# Editing a nanobody against the UPF0235 protein BHK69_03685

The target was UPF0235 protein BHK69_03685 from Alphaproteobacteria.

Target sequence: MPAWRESPDGLLLSVRLTPRGGRDGLDGVETLADGREVLKVRVRASPSDGEANAALVALLAKLLGLPRSRVTLVAGASARSKTVLLEGDSATLLARLAAFLAAG

Starting nanobody, numbered sequentially along the chain: QVQLQESGGGVVGPGGSLRLACAFSGRISDNYFLAWFRQTPGEERDFVAAILLGSGAVSYGDFVEGRFTITRDNAKNTVNLQMNFLKPEDTADYYCAAFDKRRLNPENAYWGQGTQVTVSS

All structures and binding outcomes here were computed predictions, not measurements.

## Step 1. R102Y + N105G

The edits replaced Arg102 and Asn105 in CDR3 of the starting nanobody, which had no reliable placement on the target. The variant's predicted hold was stronger, and it became the working design.

Tyr102 packed against target Pro2 and Trp4, while Gly105 grazed target Leu101 and Ala102. An aromatic ring plausibly suited the proline and tryptophan rings, though either edit could have supplied the gain.

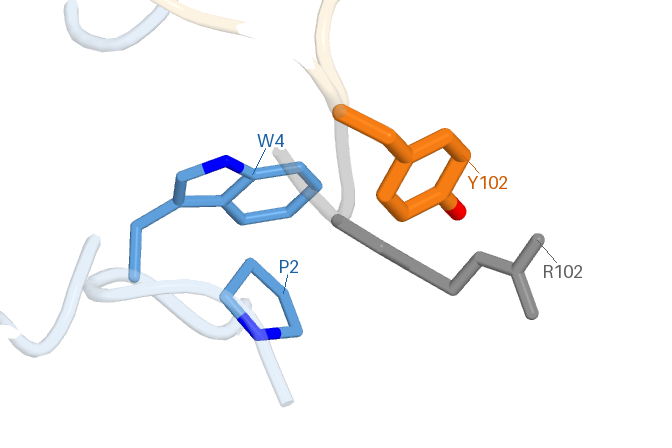
R102Y beside target Pro2 and Trp4, with the old side chain gray, the new one orange and target residues blue. Only one of the repeated predictions is pictured each time, with dashes for its possible hydrogen bonds; the text counts only contacts that most of the models share.

## Step 2. Y102V + P106Y

Binder Tyr102 had rested on target Pro2 and Trp4, and binder Pro106 on target Ala102. The predicted outcome was a loss of binding, so both edits were dropped.

The nanobody could no longer be placed reliably. Losing the ring at 102, adding bulk at 106, or both may have unseated it.

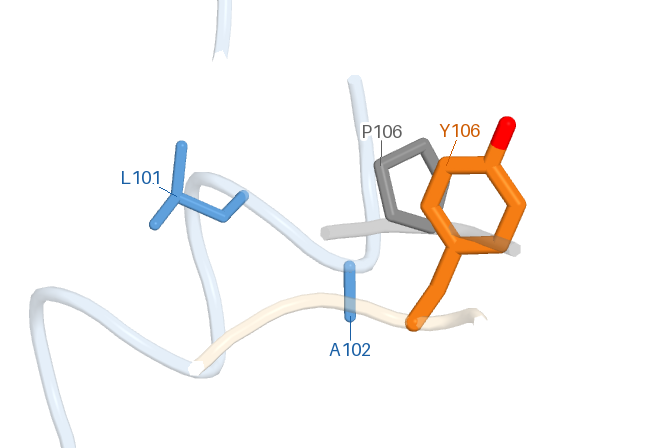
P106Y near target Leu101 and Ala102.

## Step 3. S29D + Y102R

Ser29 in CDR1 had no stable target contact, while Tyr102 lay against target Pro2 and Trp4. The result was modelled as a looser binder than the working design and was set aside.

No convincing binding mode emerged. As in step 2, this accompanied the loss of Tyr102, making that the likelier cause.

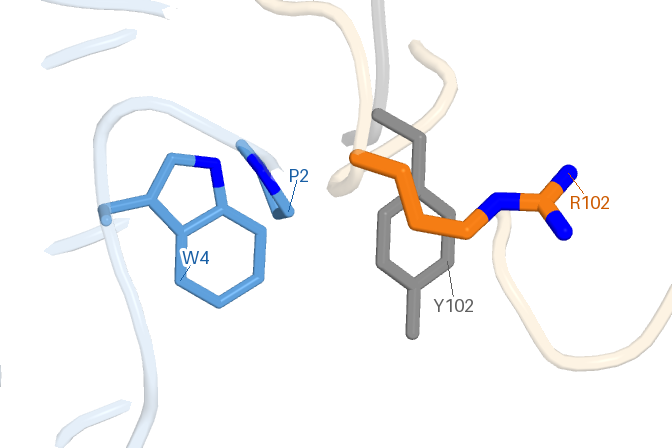
Y102R near target Pro2 and Trp4.

## Step 4. P106A + E107R

In CDR3, Pro106 had leaned on target Ala102, and Glu107 had no lasting contact. The prediction was enhanced binding, and both edits were kept.

Ala106 formed a backbone-to-backbone hydrogen bond with target Leu101. Alanine has the backbone NH that proline lacks, a likely explanation, although the edits were not separated. Arg107 stayed off the target, and the backbone hydrogen bond from binder Tyr60 to target Arg96 was lost.

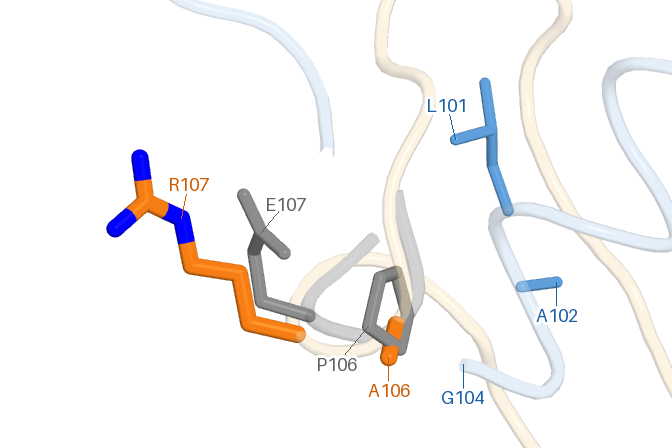
P106A + E107R with target Leu101, Ala102 and Gly104.

## Step 5. L104I + A109G

In CDR3, Leu104 had contacted target Ala98 and Leu101, and Ala109 had met target Ala102. The variant's computed hold was weaker, so the working design stood.

Ile104 kept both partners and added target Trp4, but Gly109 lost its contact. Elsewhere, packing grew around target Ala91 and Ala95, while binder Phe47 and Phe99 left target Ala99 and binder Lys101 stopped packing against target Trp4. Removing a methyl group and loosening the loop may have outweighed the new contacts.

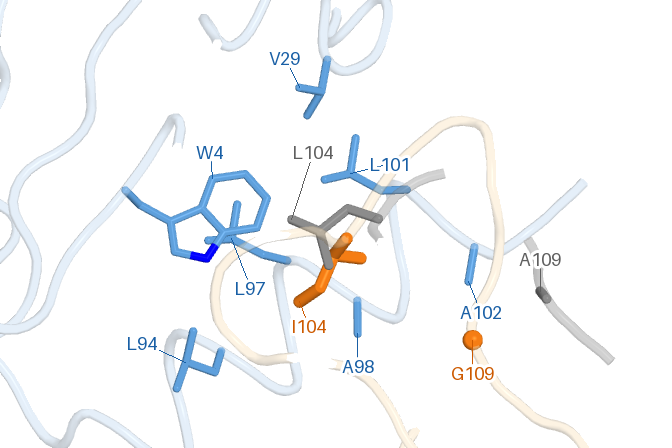
L104I + A109G with target Trp4, Val29, Leu94, Leu97, Ala98, Leu101 and Ala102.

## Step 6. V58I + A106P

Val58 in CDR2 had made a backbone hydrogen bond to target Thr92, and binder Ala106 one to target Leu101. The edits brought a predicted loss of binding and were discarded.

Ile58 only brushed target Thr92, and Pro106 only brushed target Leu101 and Ala102. Losing both bonds probably cost more than binder Trp111 recovered by reaching target Ala102.

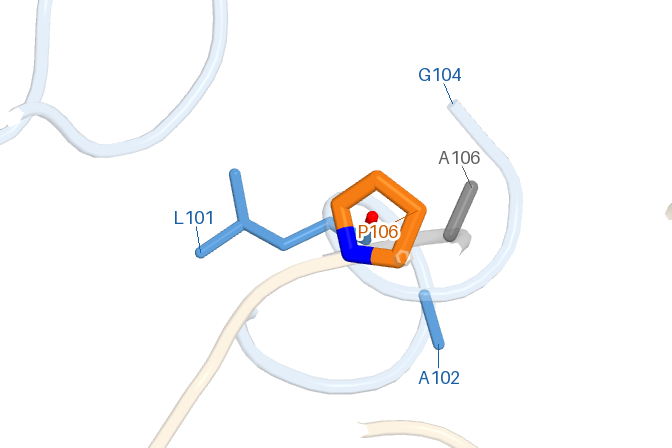
A106P with target Leu101, Ala102 and Gly104.

## Step 7. A106I

This edit changed only binder Ala106, the backbone partner of target Leu101. The variant was predicted to bind far more loosely than the working design and was not kept.

It had no dependable placement. Isoleucine still has a backbone NH, so its bulky, beta-branched side chain probably prevented the close approach that the bond required.

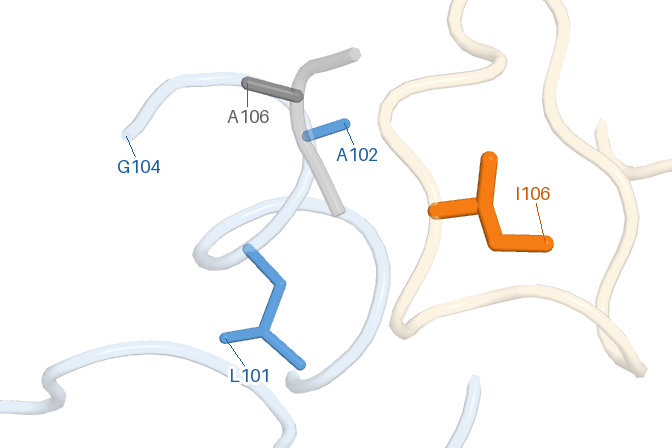
A106I laid onto the earlier design's pose, with target Leu101, Ala102 and Gly104.

## Step 8. N108Y

Asn108 in CDR3 had made no consistent contact with the target. The predicted call was improved binding, and the edit joined the working design.

Tyr108 made no consistent contact either, so the contacts did not explain the gain.

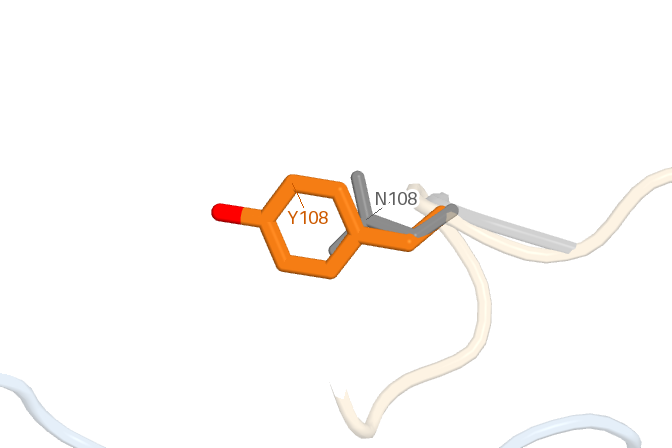
N108Y, with no target residue close enough to be drawn.

## Step 9. S29D + L34I + S59A + D100S

Ser59 in CDR2 had sat against target Thr92, whereas Ser29 and Leu34 in CDR1 and Asp100 in CDR3 had no regular target partners. The predicted hold was stronger, and all four edits were carried forward.

Ala59 still met target Thr92, the other three stayed out of contact, and binder Tyr60 regained its backbone hydrogen bond to target Arg96. Alanine may have suited threonine's methyl group, but no single edit could be credited.

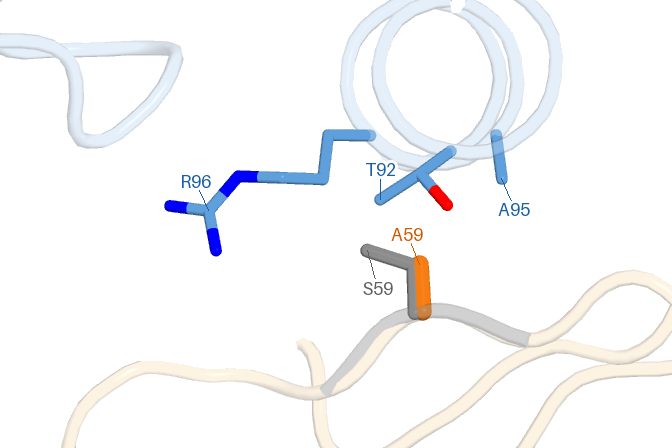
S59A with target Thr92, Ala95 and Arg96.

## Step 10. V58T + G105S

Binder Val58 had bonded through its backbone to target Thr92, and binder Gly105 had skimmed target Leu101 and Ala102. The computed outcome was a large loss of binding, and neither edit stayed.

Thr58 kept its bond, while Ser105 lightly touched target Val29. Despite new packing on target Trp4 and Ala102, CDR3 lost its backbone bond to target Leu101 and its contacts with target Pro2 and Ala99. This suggested that the loop needed glycine's small size or flexibility.

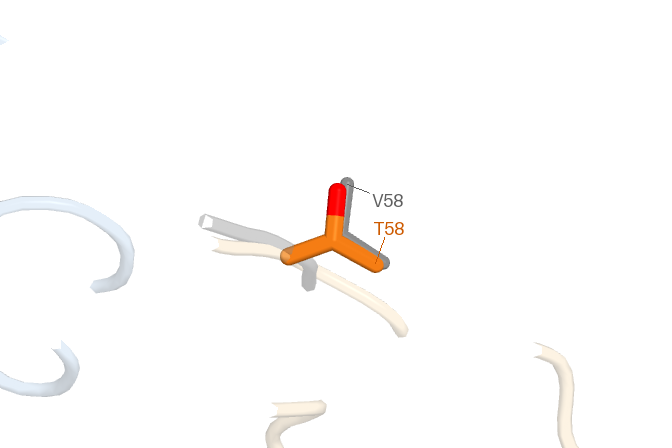
V58T, with no target residue near enough to be drawn.

## Step 11. Y102R + L104P

Binder Tyr102 had covered target Pro2 and Trp4, and binder Leu104 had covered target Ala98 and Leu101. The variant was modelled as a much looser binder than the working design, which was retained.

Arg102 found no stable partner, and Pro104 lay against target Trp4 and Val29 instead of the helix. Binder Lys101 traded its packing on target Trp4 for a salt bridge with target Glu6, apparently a poor replacement for the lost nonpolar contacts.

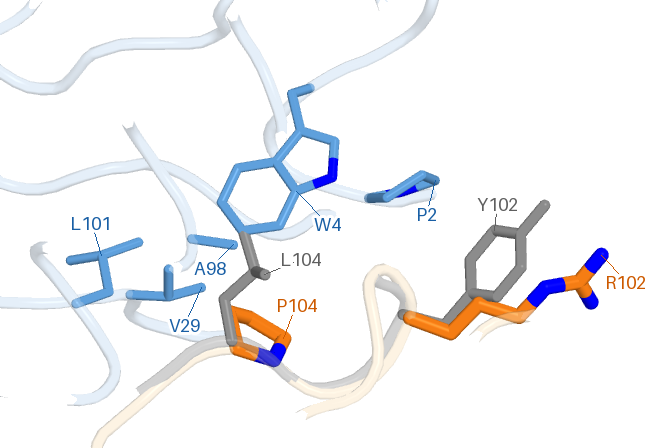
Y102R + L104P with target Pro2, Trp4, Val29, Ala98 and Leu101.

## Step 12. A57F + K101H

Ala57 in CDR2 had just reached target Ala91. Lys101 in CDR3 had packed against target Trp4 and Leu94, with a backbone hydrogen bond to that tryptophan. The predicted hold was far weaker, and the pair was dropped.

His101 preserved those contacts, Phe57 pressed on target Ala91 and Thr92, and binder Leu104 reached target Val29. However, binder Val58 lost its bond to target Thr92, and binder Phe33 left target Leu94 and Ala98. The large ring at 57 may have wedged its neighbours off the helix.

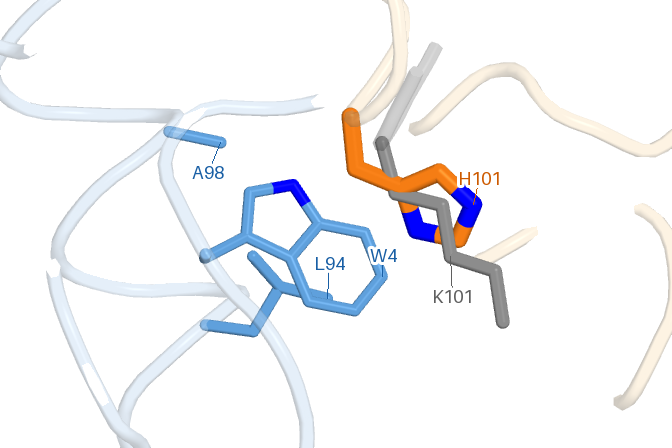
K101H with target Trp4, Leu94 and Ala98.

## Step 13. A50N + F99L

Ala50 in CDR2 had grazed target Ala95, while Phe99 in CDR3 had spanned target Ala98, Ala99 and Ala102. There was no real change in predicted binding, so the working design stayed as it was.

Leu99 lost those contacts, but Asn50 hydrogen bonded to the backbone of target Ala95. The nanobody shifted, bringing its Phe37 and Phe47 onto target Ala102 and its Leu52 onto target Ala91. Its Phe37 left target Ala99 and Ala103, and its Val58 lost the bond to target Thr92. Gains and losses seemingly cancelled.

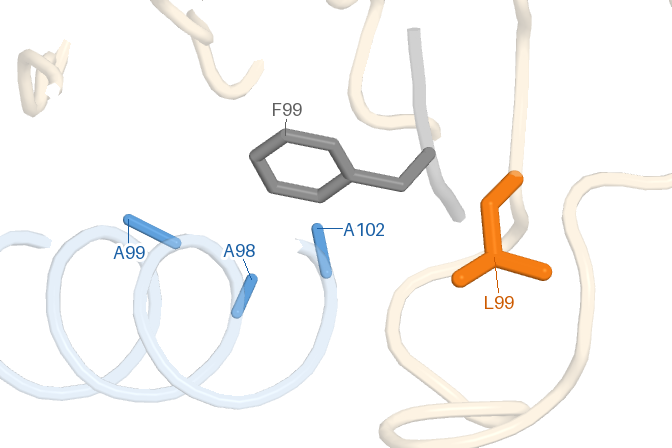
F99L with target Ala98, Ala99 and Ala102.

## Step 14. F33Y + G105E

Phe33 in CDR1 had nestled against target Leu94, Ala95 and Ala98, and binder Gly105 had brushed target Leu101 and Ala102. The prediction was sharply reduced binding, and the edits were discarded.

Tyr33 hydrogen bonded to the backbone of target Ala91 and Ala95 but packed only against the latter. Glu105 sat near target Glu37, where like charges probably repelled. As in step 10, replacing Gly105 coincided with losing the bond to target Leu101 and the packing on target Pro2.

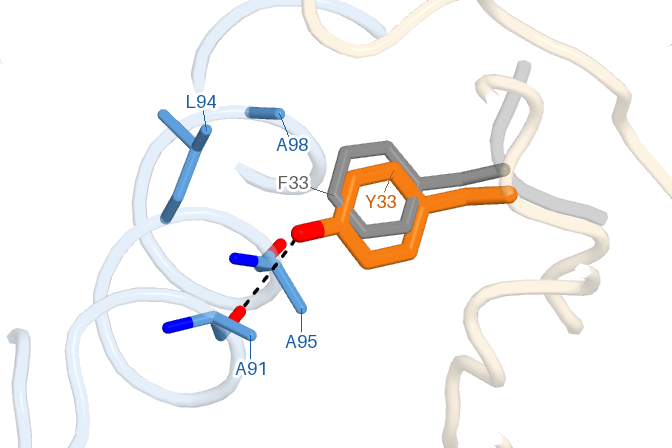
F33Y with target Ala91, Leu94, Ala95 and Ala98.

## Step 15. A57G

Binder Ala57 had made only glancing contact with target Ala91. The variant's predicted hold was weaker, so alanine remained.

Gly57 had no lasting contact. The methyl group probably helped, either by that light touch or by restraining CDR2.

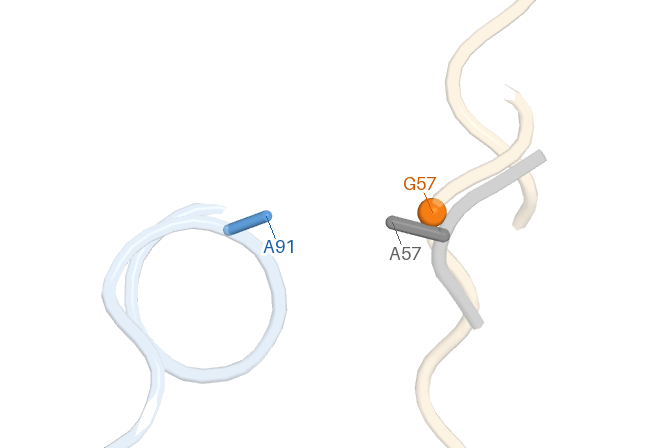
A57G near target Ala91.

## Step 16. F33D + A50P + Y102D + A109P

Binder Phe33, Ala50 and Ala109 had together touched target Leu94, Ala95, Ala98 and Ala102, and binder Tyr102 had met target Pro2 and Trp4. The outcome was a large predicted loss of binding, and nothing was kept.

No reliable complex emerged. Charges facing nonpolar surfaces and prolines distorting the backbone were both plausible causes.

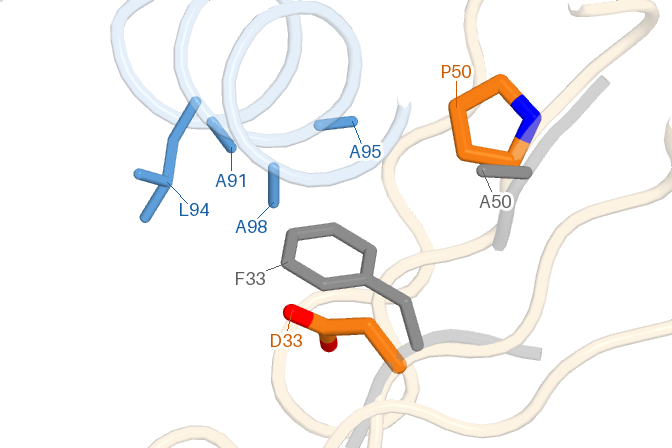
F33D + A50P laid onto the earlier design's pose, with target Ala91, Leu94, Ala95 and Ala98.

## Step 17. K101L + Y102V

Binder Lys101 had engaged target Trp4 and Leu94, beside binder Tyr102 on target Pro2 and Trp4. The variant was computed to bind far more loosely than the working design and was dropped.

Leu101 kept only target Leu94, losing the backbone bond to target Trp4, and Val102 had no stable contact. Although binder Leu104 reached that tryptophan, the weakened grip on the target's N-terminus was the likely cause.

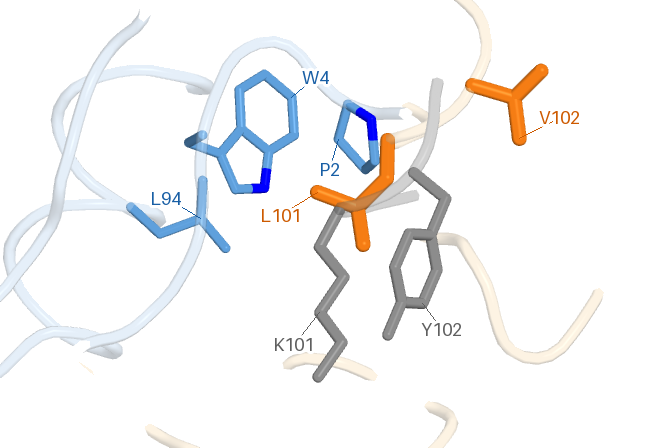
K101L + Y102V with target Pro2, Trp4 and Leu94.

## What the predictions favored

The best design came from step 9 and carried R102Y + N105G + P106A + E107R + N108Y + S29D + L34I + S59A + D100S. Its predicted binding was far better than the start's, with a confidently modelled interface.

Final sequence: QVQLQESGGGVVGPGGSLRLACAFSGRIDDNYFIAWFRQTPGEERDFVAAILLGSGAVAYGDFVEGRFTITRDNAKNTVNLQMNFLKPEDTADYYCAAFSKYRLGARYAYWGQGTQVTVSS

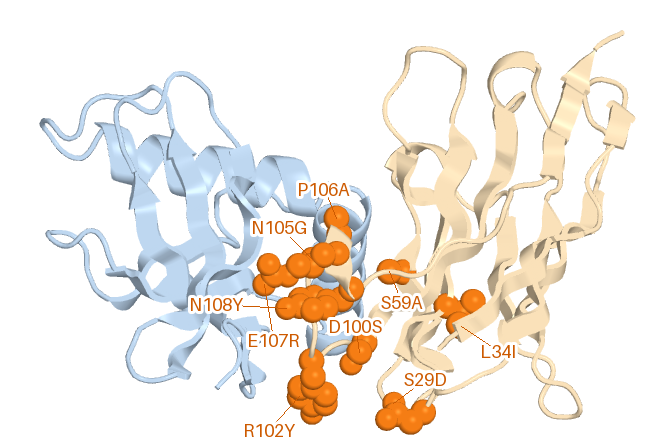
The final complex, with the target pale blue, the binder pale orange and side chains that differ from the start as orange spheres.

The predictions favored a nonpolar face against the target's alanine-rich C-terminal helix, supplied by binder Phe33, Phe37, Phe47, Phe99, Leu104 and Ala109, although Phe99 could give way to leucine alongside A50N. Backbone hydrogen bonds from binder Val58, Tyr60 and Ala106 flanked this face, as did a salt bridge from binder Asp62 to target Arg96. At the target's N-terminus, the preferred binder paired Lys101, bonded through its backbone to target Trp4, with an aromatic Tyr102.

Small binder residues were favored close to the helix: alanine at 57 and 106, and glycine at 105. Single edits argued against isoleucine at 106 and glycine at 57. Combined edits suggested also avoiding any of the tried replacements for Tyr102 or Gly105, a large ring at 57, and acidic side chains facing the nonpolar patches.